Researcher: The target is a DUF2147 domain-containing protein from Marinilabiliaceae: MKKYLLSFALLLFTLASFGQKNTRIIGTWLTQDGDSKVSISQDADGTFVGQIIWLKNPTEENGSHKLDKHNPDEDLQKRKIIGLNILERFTYNDDEGEWTNGTIYDPKSGNTYKCYMWFDGNPNKLQVKGYIGFSLIGKKVSWTRVVGDA

The starting design is a 92-residue minibinder: EEIEKLLKKFKEEIKFLVKNLDEESIIKMKLEEFLEQAEKNKEGAEEFLEALLNGKGDDFDFFGKDDDDEDDEENRYLARILKSIAEKVQSQ

This is the structural model for those sequences.
Amino acid sequence: MKKYLLSFALLLFTLASFGQKNTRIIGTWLTQDGDSKVSISQDADGTFVGQIIWLKNPTEENGSHKLDKHNPDEDLQKRKIIGLNILERFTYNDDEGEWTNGTIYDPKSGNTYKCYMWFDGNPNKLQVKGYIGFSLIGKKVSWTRVVGDA
Amino acid sequence: EEIEKLLKKFKEEIKFLVKNLDEESIIKMKLEEFLEQAEKNKEGAEEFLEALLNGKGDDFDFFGKDDDDEDDEENRYLARILKSIAEKVQSQ
């Protein structure tokens, strides 16, 4: 009985290690426009989230911090853009090799889009596609992994 | 109810356009794929049509400006065609 429990525990440990392929997305990413860096991490519930940690131009011309002023919720408009969670609730789909079921928020427009992300053979270039409704028609951008600098 | 009625007209106009496109047309192929997806996901198609009519398709800028991918250009052209059709059926 105890020998089978130990063997079963080792099997579960190896299965958990095998599932770490979904963590390839974790890291700091420079957006395609070069204007921001997004830190992607895994939340406590196992989903993936992304937070703006850097802006090329973090202040307005008058020196005040850039705010989330286009947010459709007036109560959120005064929060700083740096620190915003813009990628939310992504899960990894093993069958498609994609992070899916999540959303991307664009503070420039105040719009939220359904979103999925994947790699095309280059682990340092993350493909990001946003859409409304269903995924056939949308916009795709590529984000570049930031190495050695957060 | 209104979005369902508009979606029906929207799909009919797309089917009419598809009949008049060359068999080898990439736009024809993409429109046929759109119709198939719209049949499988009515709620998603309604949401997409609403977004077109509210102008949200023009605001797809989420952290990307320098995109010269040919597939992206074809998808942008497709989106403009679909928006034109959506506006036509709404005005009827």

How does it sit on the target?

Modeller: It has no reliable placement. Every structure and outcome here is computed, not measured in a laboratory.

Researcher: Take F48V/F62L, in the binder's third helix and the following loop. Neither phenylalanine has definable contacts yet. Is tighter binding predicted?

Modeller: Yes, far tighter, and this becomes the parent. V48 rests against target loop residues F134 and I137. L62 lies on target strand residues I104, Y113, G130 and K139, with a backbone hydrogen bond to D106. Smaller hydrophobic side chains may fit better, though neither mutation is isolated.

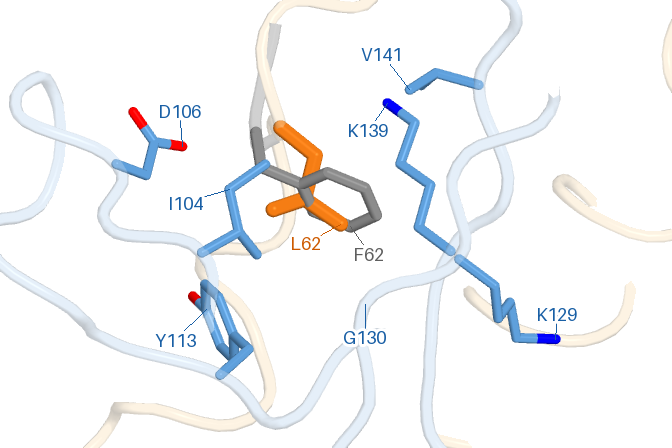
F62L near target I104, Y113 and G130, with the old side chain gray, the new one orange and target residues blue. These views use one predicted model apiece and draw its polar contacts as dashes; the text follows the consensus of the predictions, so the two can differ.

Researcher: In that loop, D61 forms a salt bridge with target K108, near the like-charged D106, and K65 touches target D33. Is D61Y/K65H a worse binder?

Modeller: Yes, it is predicted to bind worse. H65 still touches D33, while Y61 merely leans on K108. Losing the salt bridge may cost more than easing the repulsion gains.

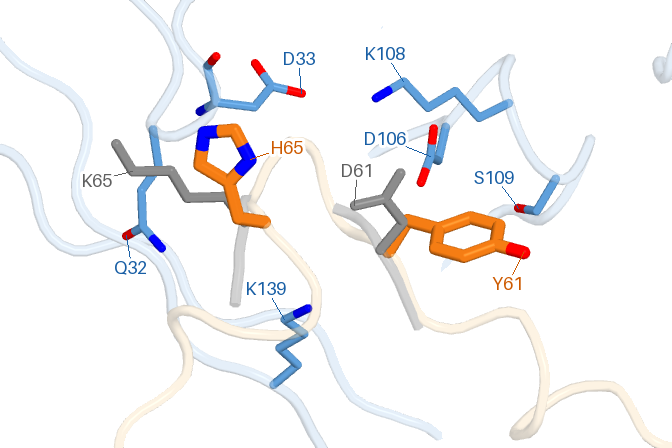
D61Y/K65H near target D33, D106 and K108.

Researcher: Loop residue D59 has no lasting contact, while F60 covers target Y113, Y131, I132, I137, G138 and K139. How well does D59S/F60L bind?

Modeller: Probably less well than the parent. S59 grazes target N111 and Y113, and L60 loses Y131, I132 and I137. Leucine seems too small to span the ring's patch.

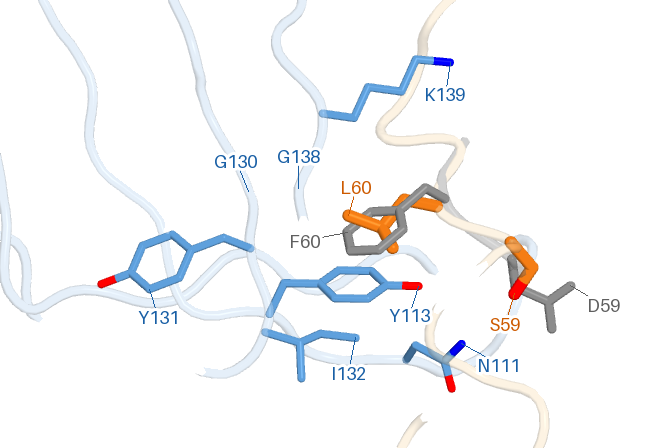
D59S/F60L near target Y113, Y131 and I132.

Researcher: G44N/D59K changes that same aspartate and a third-helix glycine that brushes target G133 and F134. Does it bind more tightly?

Modeller: Yes, in the prediction, and it becomes the parent. N44 presses against both residues and hydrogen-bonds to the G133 backbone, while K59 only skims target Y113. The new hydrogen bond is a plausible cause, though removing an acid could also help.

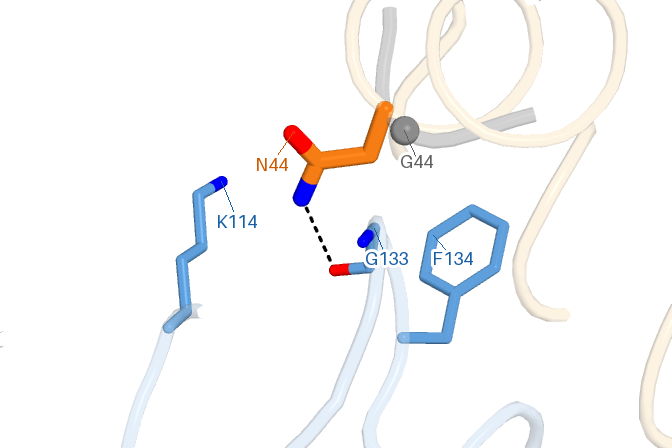
G44N beside target G133 and F134.

Researcher: L62 lies on the target's strands, and K65 now touches target Q32 and D33. Is L62K/K65Y a worse binder?

Modeller: Yes, far worse by prediction, with no dependable pose. Lysine would put a charge on a largely hydrophobic patch beside target K139, which may be the trouble.

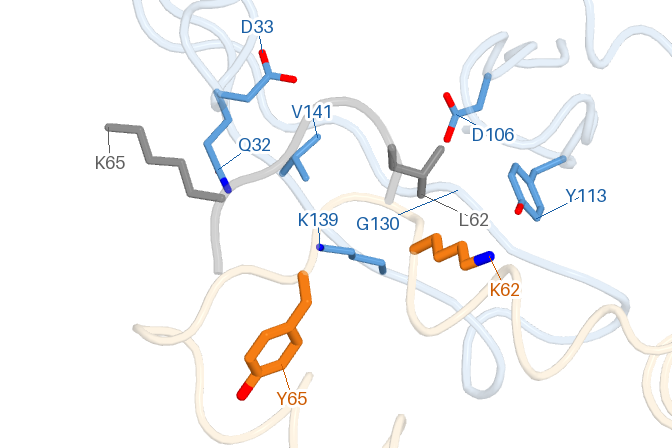
L62K/K65Y laid onto the parent's pose, near target D33, Y113 and K139.

Researcher: E47, in the third helix, pairs with target K114 and touches I132. K65 is by target Q32 and D33. How does E47D/K65A fare?

Modeller: It probably binds much less well. D47 loses the salt bridge and hardly reaches I132, and A65 keeps only D33. Both side chains may simply be too short.

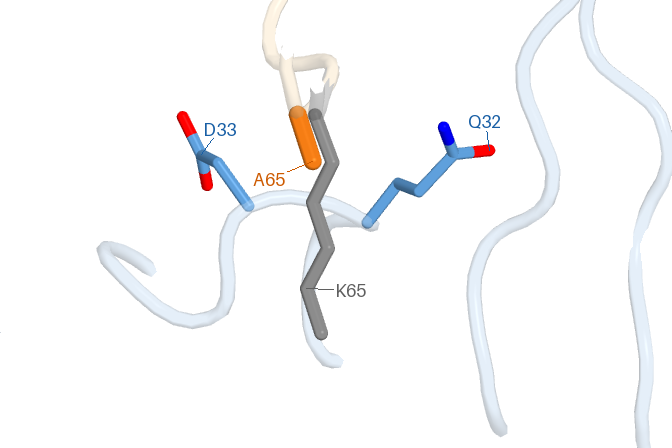
K65A beside target Q32 and D33.

Researcher: D61 pairs with target K108, and L78, in the fourth helix, touches target L136. Does D61R/L78F bind more tightly?

Modeller: No, predicted binding is far weaker. F78 adds target I137, but binder F34 loses it. R61 gives up the salt bridge and scarcely meets target D106. A positive charge next to K108 is probably unwelcome.

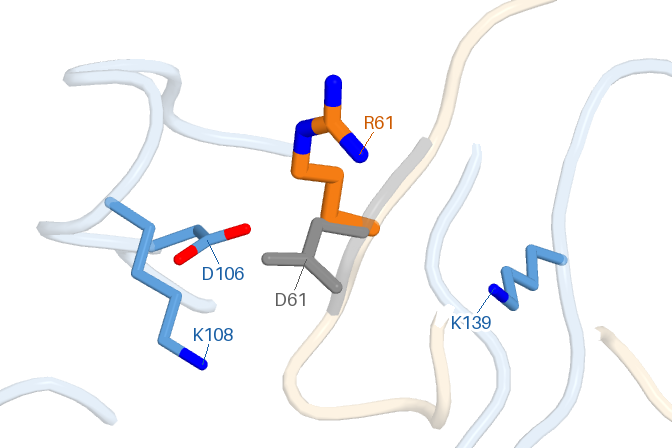
D61R near target D106 and K108.

Researcher: A38, in the second helix, grazes target F134, and N75, in the fourth, rests on target L136. Is A38R/N75S a worse binder?

Modeller: Yes, it is expected to be much worse, and it has no settled placement. Arginine might crowd F134, or serine might cover L136 poorly.

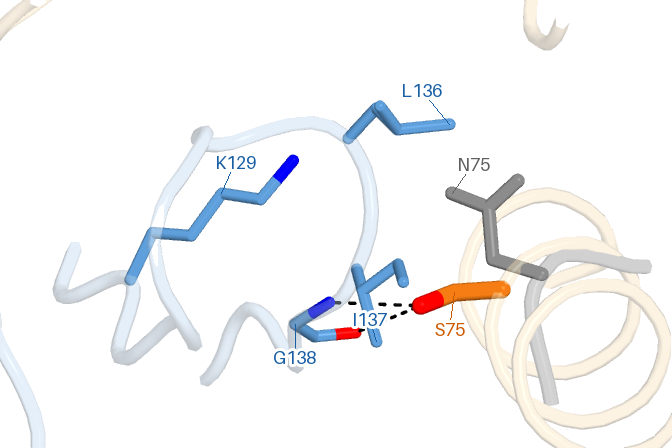
N75S near target K129 and L136.

Researcher: Next to L62, F63 nestles among target T31, I86, I104, D106, P107 and W143, with backbone hydrogen bonds to Q32 and D33. How well does L62W/F63P bind?

Modeller: Probably far less well, with no trustworthy pose. Proline removes both the aromatic ring and a backbone hydrogen-bond donor, and tryptophan may be too bulky for leucine's place.

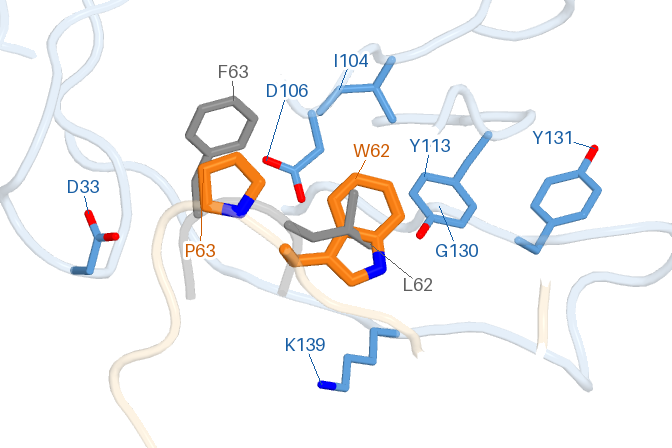
L62W/F63P near target D33, I104 and Y113.

Researcher: A45, in the third helix, sits against target F134, and K65 against target Q32 and D33. Does A45M/K65S tighten binding?

Modeller: No, computed binding is much weaker. M45 keeps F134, but S65 trades its partners for a backbone hydrogen bond to target K139. Binder N44 and E47 stop packing against target G133 and I132, so methionine may be nudging the helix aside.

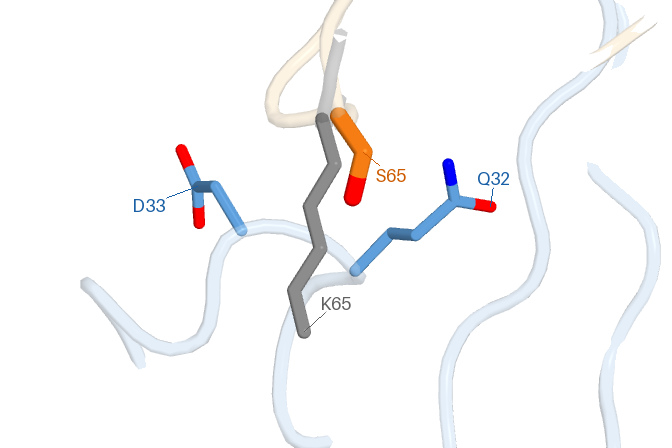
K65S near target Q32 and D33.

Researcher: L62Y/L82E changes the leucine on the target's strands and a fourth-helix leucine that brushes target I137. Is it a worse binder?

Modeller: Yes, it is modelled as far worse, without a clear pose. That fits a dislike of aromatic rings at 62, although glutamate could also disturb the binder's own packing.

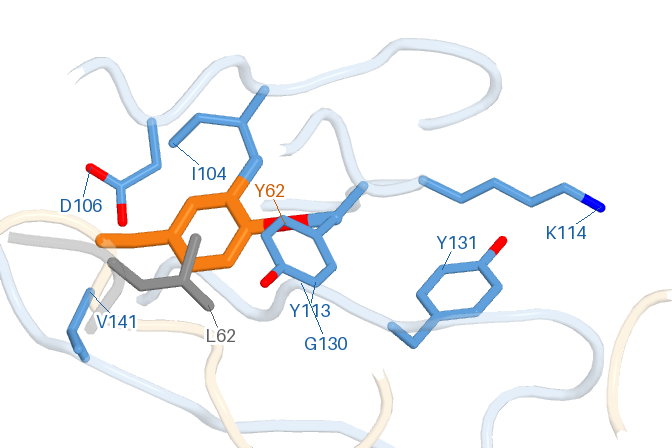
L62Y near target I104, Y113 and G130.

Researcher: Q37, in the second helix, touches target F134, and N75 touches target L136. How well does Q37E/N75D bind?

Modeller: Probably much less well. E37 keeps F134, while D75 leaves L136 for a salt bridge with target K129. That pairing apparently cannot make up for placing acids beside a hydrophobic loop.

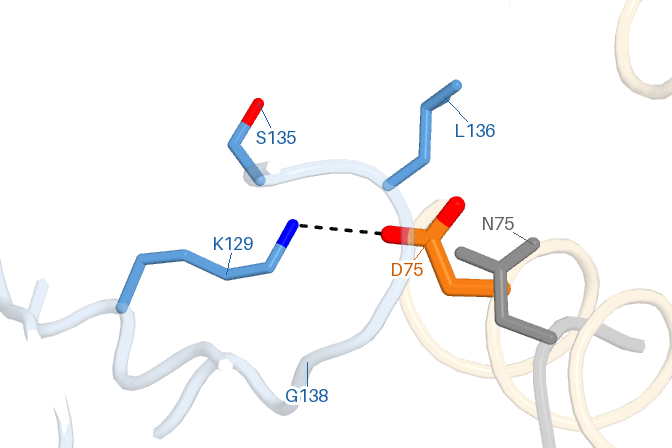
N75D near target K129 and L136.

Researcher: D61G/K65H changes the partner of target K108 and the lysine by target Q32 and D33. Is binding tighter?

Modeller: No, it is predicted to be weaker. H65 keeps both neighbours and adds a backbone hydrogen bond to target K139, but G61 loses the salt bridge. Every replacement of D61 loses it, suggesting that it matters, though each comes with another mutation.

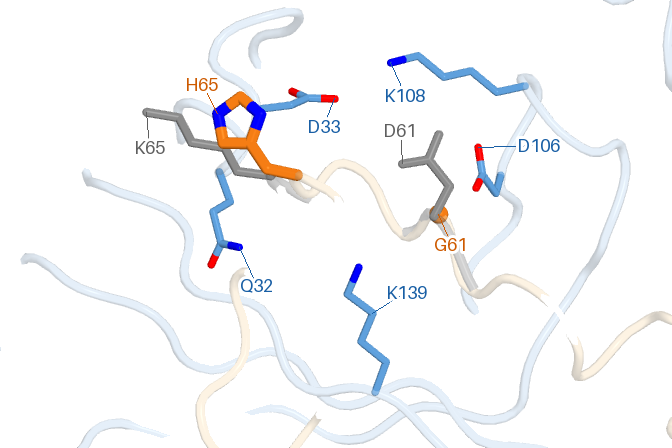
D61G/K65H near target Q32, D33 and K108.

Researcher: Q37 touches target F134. D72, in the fourth helix, lies against target K139 and hydrogen-bonds to the K140 backbone. Is Q37L/D72N a worse binder?

Modeller: No, it is predicted to bind better and becomes the parent. Both positions keep their partners, while binder N41 regains target F134 and binder D67 hydrogen-bonds to target Q32. Leucine plausibly suits F134 better than glutamine or glutamate does, but its effect cannot be separated from D72N.

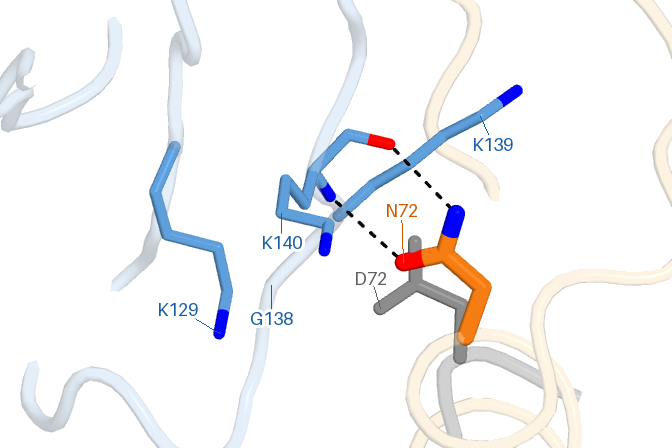
D72N beside target K139 and K140.

Researcher: V48 touches target F134 and I137, and K65 now touches only target Q32. How well does V48F/K65F bind?

Modeller: Probably far less well, and the placement becomes uncertain. The starting design also has F48 and no firm pose, hinting that the ring is too large here, though F65 may share the blame.

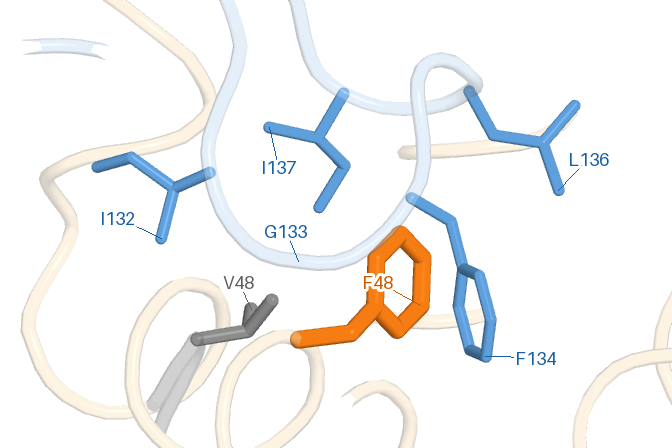
V48F near target F134 and I137.

Researcher: Which design is best overall, and what does this target want?

Modeller: The best carries Q37L/G44N/F48V/D59K/F62L/D72N, with a confident pose and far better predicted binding than the start: EEIEKLLKKFKEEIKFLVKNLDEESIIKMKLEEFLELAEKNKENAEEVLEALLNGKGDKFDLFGKDDDDEDNEENRYLARILKSIAEKVQSQ

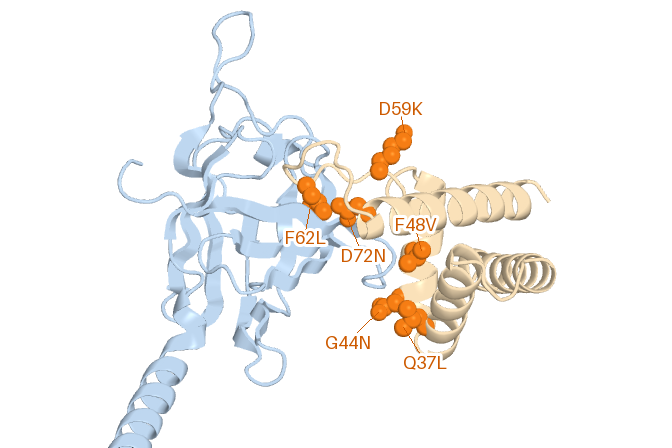
The final complex, with the target pale blue, the binder pale orange and side chains that differ from the start as orange spheres.

Modeller: The predictions favor a binder loop laid across the target's strands, with aromatic F60 and F63 flanking a medium-sized hydrophobic L62. They also favor acids that reach target lysines: E47 to K114, D61 to K108 and D69 to K140.

Around the target's hydrophobic loop, they favor binder F34, L37, A45 and V48 against F134, neutral N75 and L78 against L136, and N44 bonding to the G133 backbone. Binder K65 is worth keeping, since every design that replaces it fares worse.

They argue against aromatic rings at binder positions 48 and 62, charge at 37, 62 or 75, shorter side chains at 47 or 60, and proline at 63. Because the mutations come in pairs, each single-position preference remains an inference.